The starting design was a 63-residue helical minibinder that lay with its first two helices against NusB, a transcription antitermination protein from Hyphomicrobiales. All structures and outcomes described here were computed, and none was measured.

Target sequence: MTTPRRPPVARSAARLGAVQALYQMDVASSDVGETMAQFSSRAQGDNFENGDCGEADYKHLRLVAEGAVREQALLDPALDAILDKEWPLHRLDVTVRSILRAAAFEIYFMDKVPSRVALSEYVDVADAFFDGGDEPRFINGVLNTLARNRRPEEFTA

Starting binder sequence: MNPYKRIFLQFMERVVEEAEENGEDPDKEVKLWLAMLSEKTRRKILKKLEETGDYSEALKVVR

A model of the two together, with the target as the first chain:
């Protein structure tokens, strides 16, 4: 059993990169393969402090970005079921939608990541993008409900 | 300080570096990244960029 450590900068960069990749594919109609090729060099550790996690960073980024696209037909209805009927996922701000999709993939499919860790990280991503806005609180509420629906065992004593 | 602000800045610096390495104008992709931010923050960065002509200086307004 290994002692938990703070997520490396490489994992945080992977999450932010995945959100940007999803945003870019939504707004610019970029192909997922082309988008991942762009991020391959960007995810290297040159700019993200000396971690030997470059390949792991890119693997996590790719897993989340490609996974969210692949599983969209499952994840979008799951998110829509939580959202206000007047404000379905496709009517939300594109950045908010991208954050929700990335986080939803981790919550649904990355069993080794505790949902509270994924939730906290993606809320912090939102806080960085929407400084002073209500969006982080909104995203926190949606992801908390999603996580409780998907992984109820993590929320029982 | 929110570490994702620092990470965002590092991605932006890499985007600019890649454009320069390829002999390309970074403006289009920089604007795609900036579009993720609130309109208020995006306008502050773009105003500073016009004043300085320097992406590193312009991005400091988010700190």
């Amino acid at each position: 059993m290994t002692t938990p450590r703070r997520p490396p900068v490489a994992r945080s960069a992977a999450r932010l990169g995945a959100v940007q990749a999803l945003y870019q594919m939504d707004v610019a109609s970029s192909d997922v393969g082309e988008t991942m090729a762009q991020f391959s060099s960007r995810a290297q550790g040159d700019n993200f402090e000396n971690g030997d996690c470059g390949e792991a960073d890119y693997k996590h980024l790719r897993l989340v970005a490609e996974g969210a696209v692949r599983e969209q037909a499952l994840l979008d209805p799951a998110l829509d079921a939580i959202l206000d009927k007047e404000w379905p996922l496709h009517r939300l701000d594109v950045t908010v939608r991208s954050i929700l999709r990335a986080a939803a993939f981790e919550i649904y499919f990355m069993d080794k990541v505790p949902s509270r860790v994924a939730l906290s990280e993606y809320v912090d991503v939102a806080d960085a993008f929407f400084d002073g806005g209500d969006e982080p609180r909104f995203i926190n509420g949606v992801l908390n409900t999603l996580a409780r629906n998907r992984r109820p065992e993590e929320f029982t004593a | 300080m929110n570490p994702y602000k620092r990470i965002f800045l590092q991605f932006m610096e890499r985007v600019v570096e890649e454009a320069e390495e390829n002999g390309e104008d970074p403006d289009k992709e920089v604007k795609l990244w900036l579009a993720m931010l609130s309109e208020k923050t995006r306008r502050k960065i773009l105003k500073k960029l016009e004043e300085t002509g320097d992406y590193s200086e312009a991005l400091k307004v988010v700190r």

The binder's first helix set Y4, I7, F8 and F11 against a largely nonpolar surface that included target A13, L16 and F129. Its second helix placed W33 and M36 around target Q20, and the following loop ran past target F129. Binder E18 and E29 formed salt bridges with target R42, and binder K5 formed one with target D131.

Trial 1 combined Y4E and R14Y. Binder Y4 had packed against target S12, L16, D124 and V125 and hydrogen-bonded to E121, while binder R14 had rested on target R42. The pair was predicted to reduce affinity sharply, and no reliable pose emerged. A glutamate beside target E121 and D124 would probably be repelled, although R14Y may have contributed.

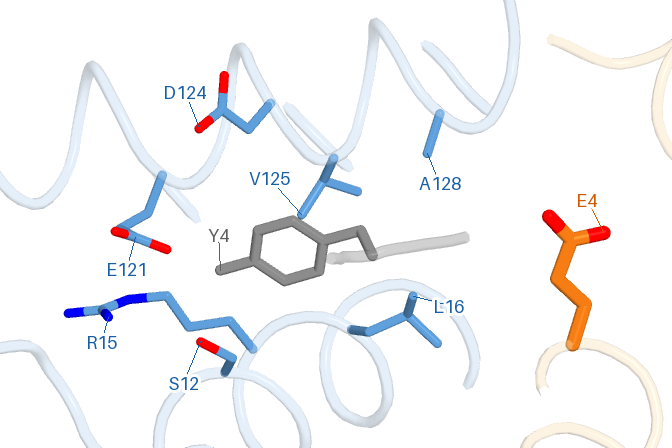
Y4E laid onto the earlier pose near target L16, E121 and D124, with the old side chain gray, the new one orange and target residues blue. Throughout, dashed lines are the polar contacts of just the one model drawn; some don't hold up in repeat predictions, and the text doesn't count them.

Trial 2 made the replacements F8Y and E29S. Binder F8 had leaned on target F129, and binder E29 had paired with target R42. The variant roughly matched the best design so far in predicted binding. Y8 kept the ring contact, S29 had no lasting partner, and binder F11 traded target A13 and L16 for Q20. The salt bridge therefore seemed dispensable, unless new contacts from binder L32 and W33 to target Y23 made up for it.

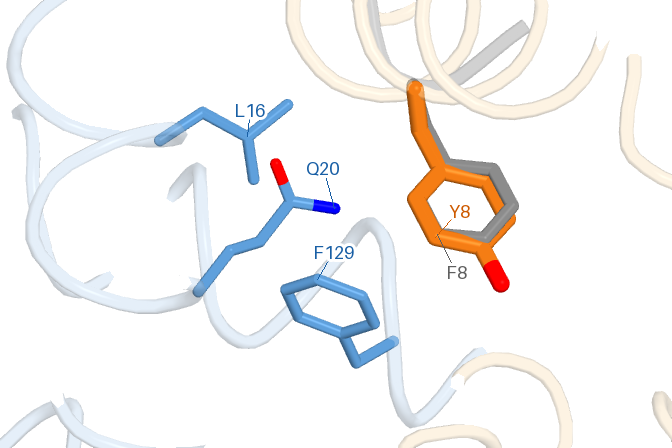
F8Y beside target L16, Q20 and F129.

Trial 3 tested R6K at a binder position that only grazed target V9. This replacement left modelled binding about the same. The lysine made no consistent contact, as might be expected when one long cationic side chain replaces another at the rim of an interface.

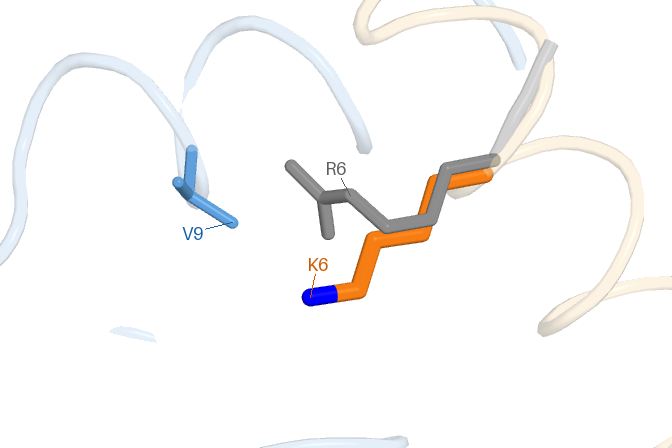
R6K near target V9.

Trial 4 paired I7L with E18W. Binder I7 had packed against target V9, S12, A13 and L16, and binder E18 had a hydrogen bond to target S41 as well as its salt bridge. The predicted effect was a reduction in affinity. L7 no longer reached L16, and W18 lay against target Q38 without either polar link. Losing the acid beside target R42 was a plausible cause, but the two replacements were not separated here.

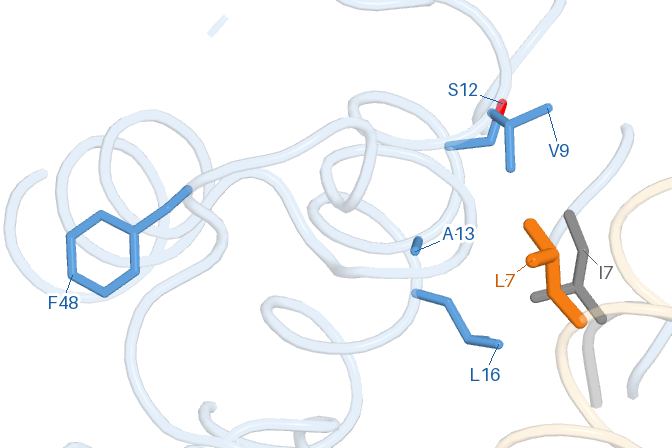
I7L among target V9, S12, A13, L16 and F48.

Trial 5 introduced F11V and M36Y. Binder F11 had spanned target A13, L16, G17, F39, R42 and F48, while binder M36 had nestled among target V19, Q20, Y23, T95 and F129. This binder was predicted to fall far short of the best design so far, and its placement was uncertain. Valine may have left a hollow where the ring had been, and a rigid tyrosine may not have fitted the space occupied by flexible methionine.

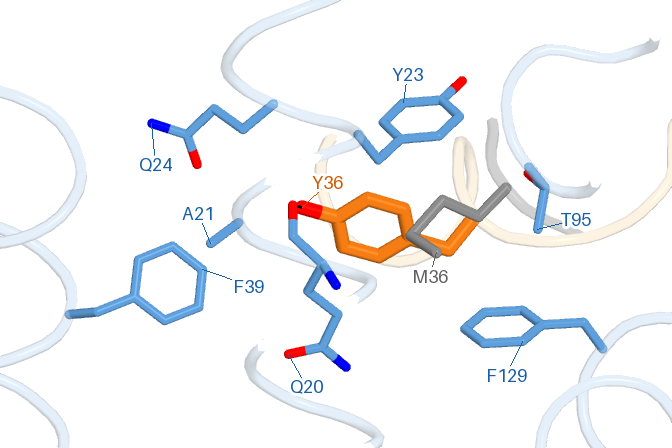
M36Y among target Q20, Y23, T95 and F129.

Trial 6 made the single replacement E18P, at the binder glutamate that engaged target S41 and R42. It worsened computed binding and gave no dependable pose. Proline cannot form a salt bridge and lacks the backbone amide hydrogen that a helix uses, so lost polar contacts, a distorted first helix or both could have been responsible.

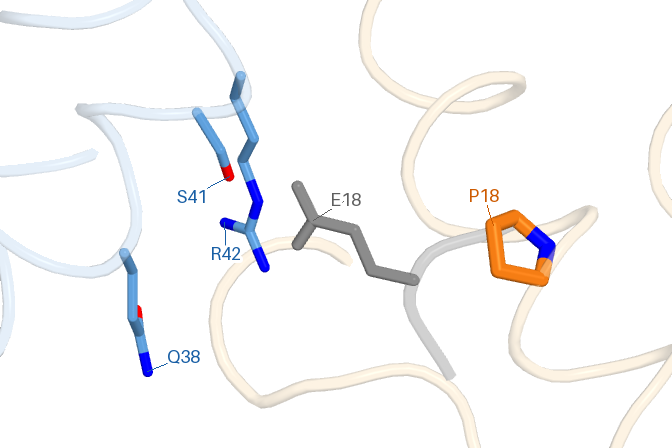
E18P laid onto the earlier pose near target Q38, S41 and R42.

Trial 7 combined Y4Q and L32Y. Binder Y4 had lain between target L16 and the acidic E121 and D124, whereas binder L32 had only brushed target Q20 and Y23. The pair was affinity-reducing in the prediction, and the complex could not be modelled with confidence. Glutamine carries no charge, which suggested that losing the ring at position 4 might be costly even without repulsion, though the effect of L32Y was unknown.

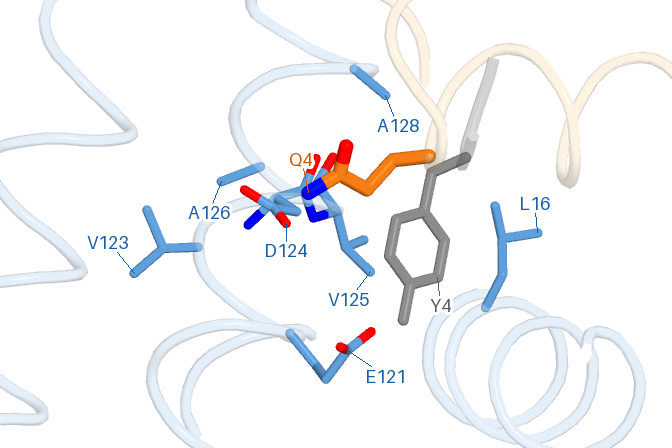
Y4Q laid onto the earlier pose near target L16, E121, D124 and V125.

Trial 8 joined E29P to M36Y, altering both the binder's salt bridge from helix 2 to target R42 and the methionine beside target Y23 and T95. The variant was expected to bind far less well than the best design so far, and it had no trustworthy pose. Since serine had been tolerated at position 29, helix strain from proline or crowding by tyrosine seemed likelier than the lost charge.

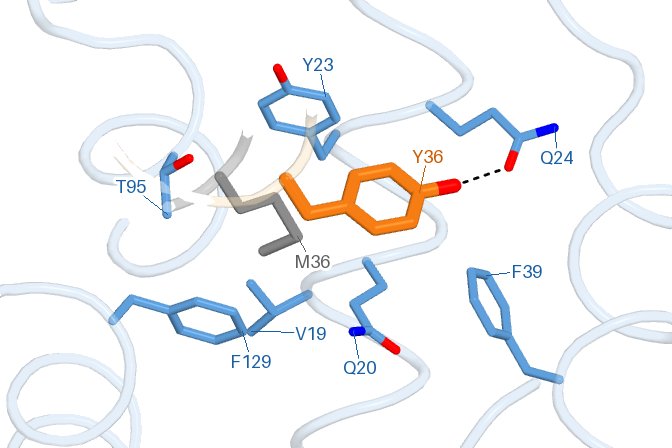
M36Y near target V19, Q20, Y23, T95 and F129.

Trial 9 tested F11Y with E18K. Binder F11 had sat against target L16, F39 and F48, among others, and binder E18 against target R42. Together they weakened predicted binding and left the binding position unresolved. Lysine would bring a positive charge up to the arginine, and the tyrosine hydroxyl might have been buried without a partner.

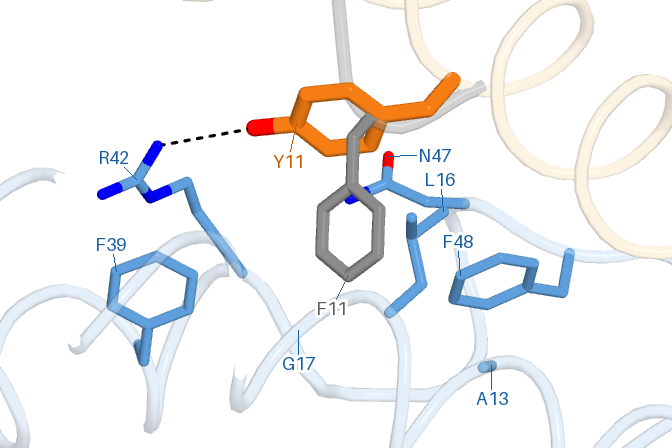
F11Y among target A13, L16, F39, R42 and F48.

Trial 10 made M36N and S38I. Binder M36 had filled the site between target Y23 and F129, and binder S38 had shared a backbone hydrogen bond with F129. The prediction was a large loss of affinity, with no convincing pose. Short, polar asparagine probably could not reproduce methionine's packing, and branched isoleucine may have disturbed the loop.

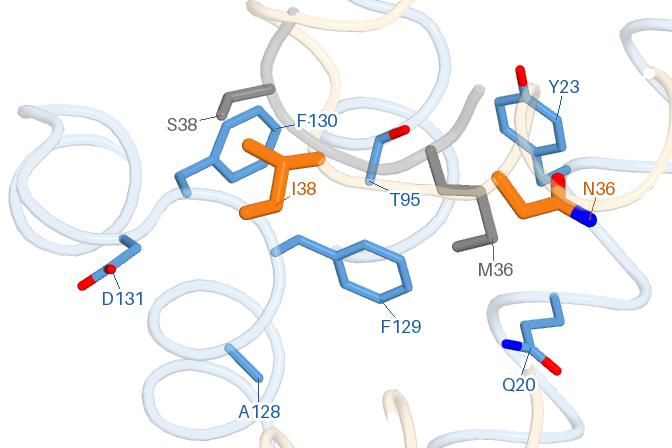
M36N and S38I near target Y23, T95, F129 and F130.

Trial 11 introduced F8H and L37W at two binder positions that both packed against target F129. This variant outperformed the best design so far by a wide margin in predicted binding, and both replacements were carried forward. H8 kept the F129 contact and added a hydrogen bond to target Q20, while W37 offered F129 a broad aromatic surface. Binder L32 gained contact with target V27 and a backbone hydrogen bond to Y23, and binder F11 again exchanged target A13 and L16 for Q20. Similar shifts had brought no benefit in trial 2, so the new side chains were the likelier explanation, though neither could be credited alone.

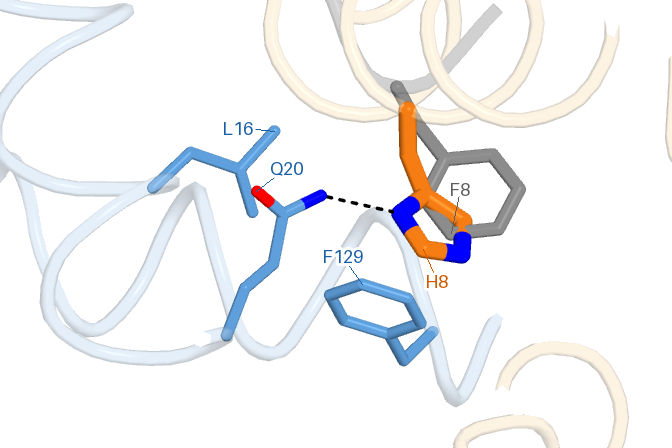
F8H beside target L16, Q20 and F129.

Trial 12 added K5G and R14E to that design. Binder K5 had packed on target A128 and formed a salt bridge with D131, while binder R14 by then had no regular partner. The combination worsened modelled binding. G5 scarcely reached A128, E14 only skimmed target R42, and binder W33 lost target F39. Removing the lysine's contacts and loosening the helix with glycine could explain this, but R14E may have shared the cost.

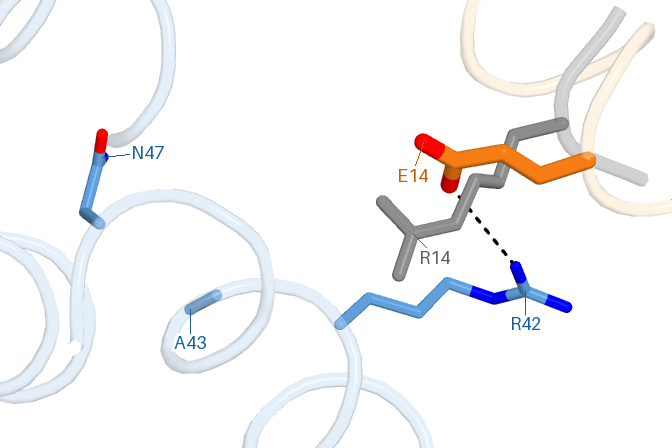
R14E near target R42, A43 and N47.

Trial 13 tested Y4W alone, at the binder tyrosine that packed on target L16 and V125 and hydrogen-bonded to E121. The replacement greatly reduced predicted affinity. W4 touched the same residues but hydrogen-bonded to the backbone of target S12 instead. Binder N2 lost its hydrogen bond to the backbone of target D124, and binder I7 lost contact with S12. The larger ring seemed to have pushed its neighbors out of place.

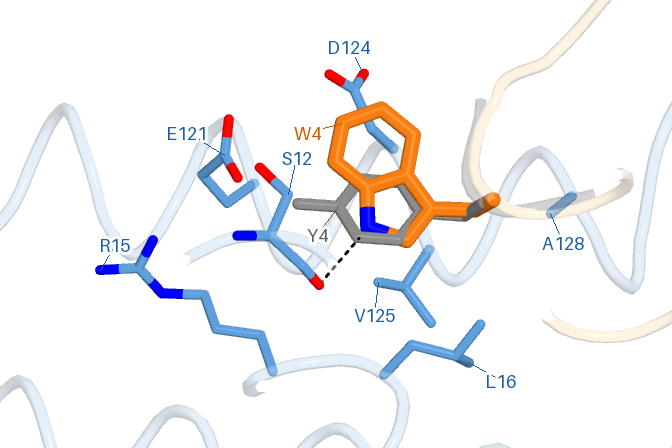
Y4W among target S12, L16, E121, D124 and V125.

Trial 14 combined Y4F with R6K. Binder Y4 had bonded to target E121 through its hydroxyl, and binder R6 had no persistent contact. The variant was about level with the best design so far in computed binding and was not kept. F4 preserved the packing without the hydrogen bond, and K6 remained unengaged. Taken with the other variants at position 4, this suggested that a six-membered aromatic ring mattered more than the hydroxyl.

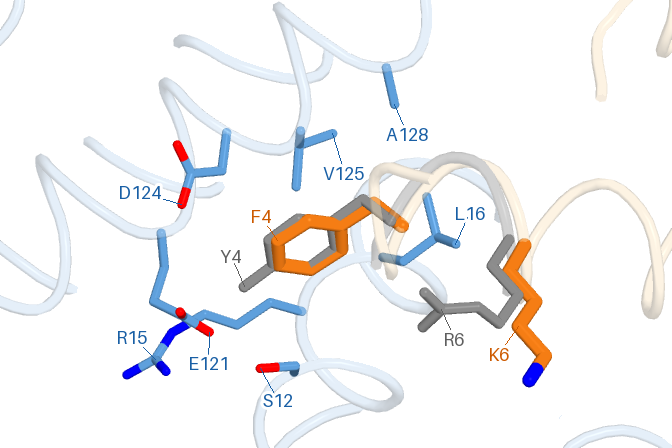
Y4F and R6K, with target S12, L16, E121, D124 and V125.

Trial 15 tested I7L by itself, where binder I7 had been touching target S12, A13 and L16. It improved predicted binding and was carried forward. L7 kept S12 and A13 but lost L16, so the contacts did not explain the gain; leucine's greater preference for helices may have helped. The result also pointed to E18W as the liability in trial 4, although the surrounding design had since changed.

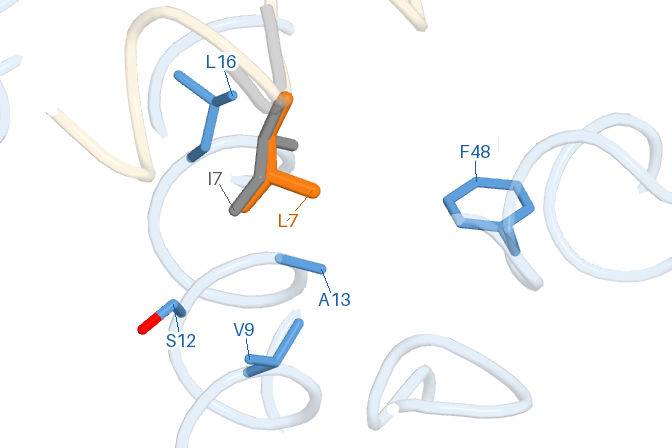
I7L near target S12, A13, L16 and F48.

Trial 16 paired A35G with S56V. Binder A35 had lightly touched target Y23 and T95, and binder S56, in the fourth helix, had no sustained contact with the target. The pair was predicted to enhance affinity, and both were retained. G35 still only grazed the same residues and V56 stayed out of the interface, leaving the contacts with no explanation to offer and the credit undivided.

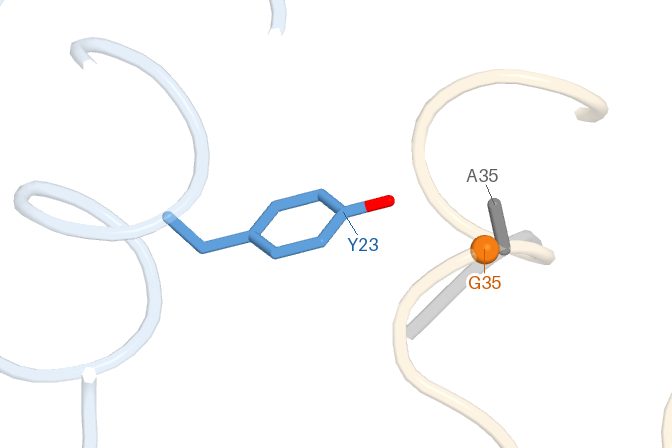
A35G beside target Y23.

Trial 17 made E17R at a position in the binder's first helix that did not steadily engage the target. The variant matched the best design so far in predicted binding and was not adopted. R17 found no partner either, which probably explained why reversing the charge mattered so little.

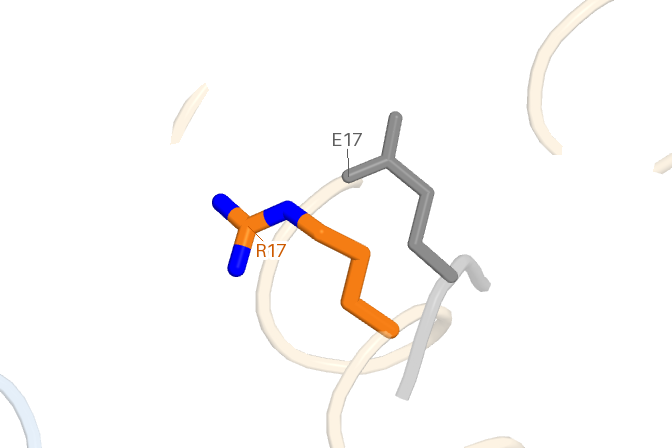
E17R, with no target residue close enough to be drawn.

The best design overall came from trial 16 and carried I7L, F8H, A35G, L37W and S56V. It was predicted to bind far better than the starting design, with a confidently modelled interface.

Final binder sequence: MNPYKRLHLQFMERVVEEAEENGEDPDKEVKLWLGMWSEKTRRKILKKLEETGDYVEALKVVR

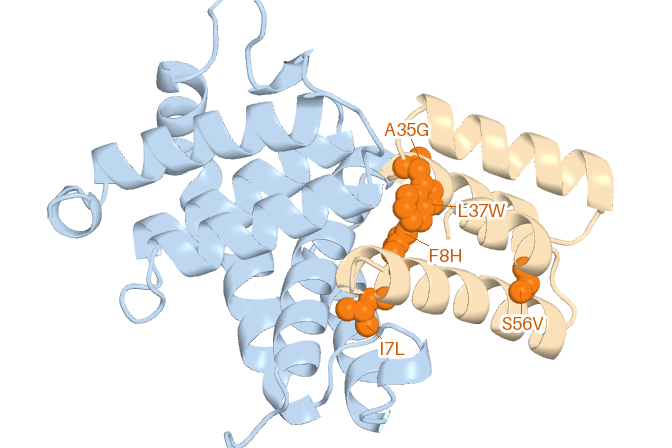
The final complex, with the target pale blue, the binder pale orange and the side chains that differ from the start as orange spheres.

The predictions favored a binder that gathered around target Q20, Y23 and F129. Histidine at binder position 8 and tryptophan at 37, tested only together, gave the largest computed gain by a trial, supplying a hydrogen bond to Q20 and rings against F129. Binder F11, L32, W33 and M36 completed the packing in this region, and the backbone of binder S38 bonded to F129. Phenylalanine at 11 and methionine at 36 appeared worth keeping, although their replacements were always accompanied by others. Along the first helix, the predictions preferred tyrosine or phenylalanine at position 4, against target L16 and V125, and leucine at 7, against target S12 and A13. They also leaned toward keeping lysine at 5 and glutamate at 18, even though the latter made no steady contact in the final model.

The changes to avoid, by these predictions, were tryptophan at binder position 4 and proline at 18, each unfavorable on its own. Evidence from paired replacements also weighed against polar, nonaromatic side chains at 4, glycine at 5, proline at 29, and tyrosine or asparagine at 36. Binder positions 6 and 17, which lay largely clear of the target, accepted the replacements tried with little predicted effect.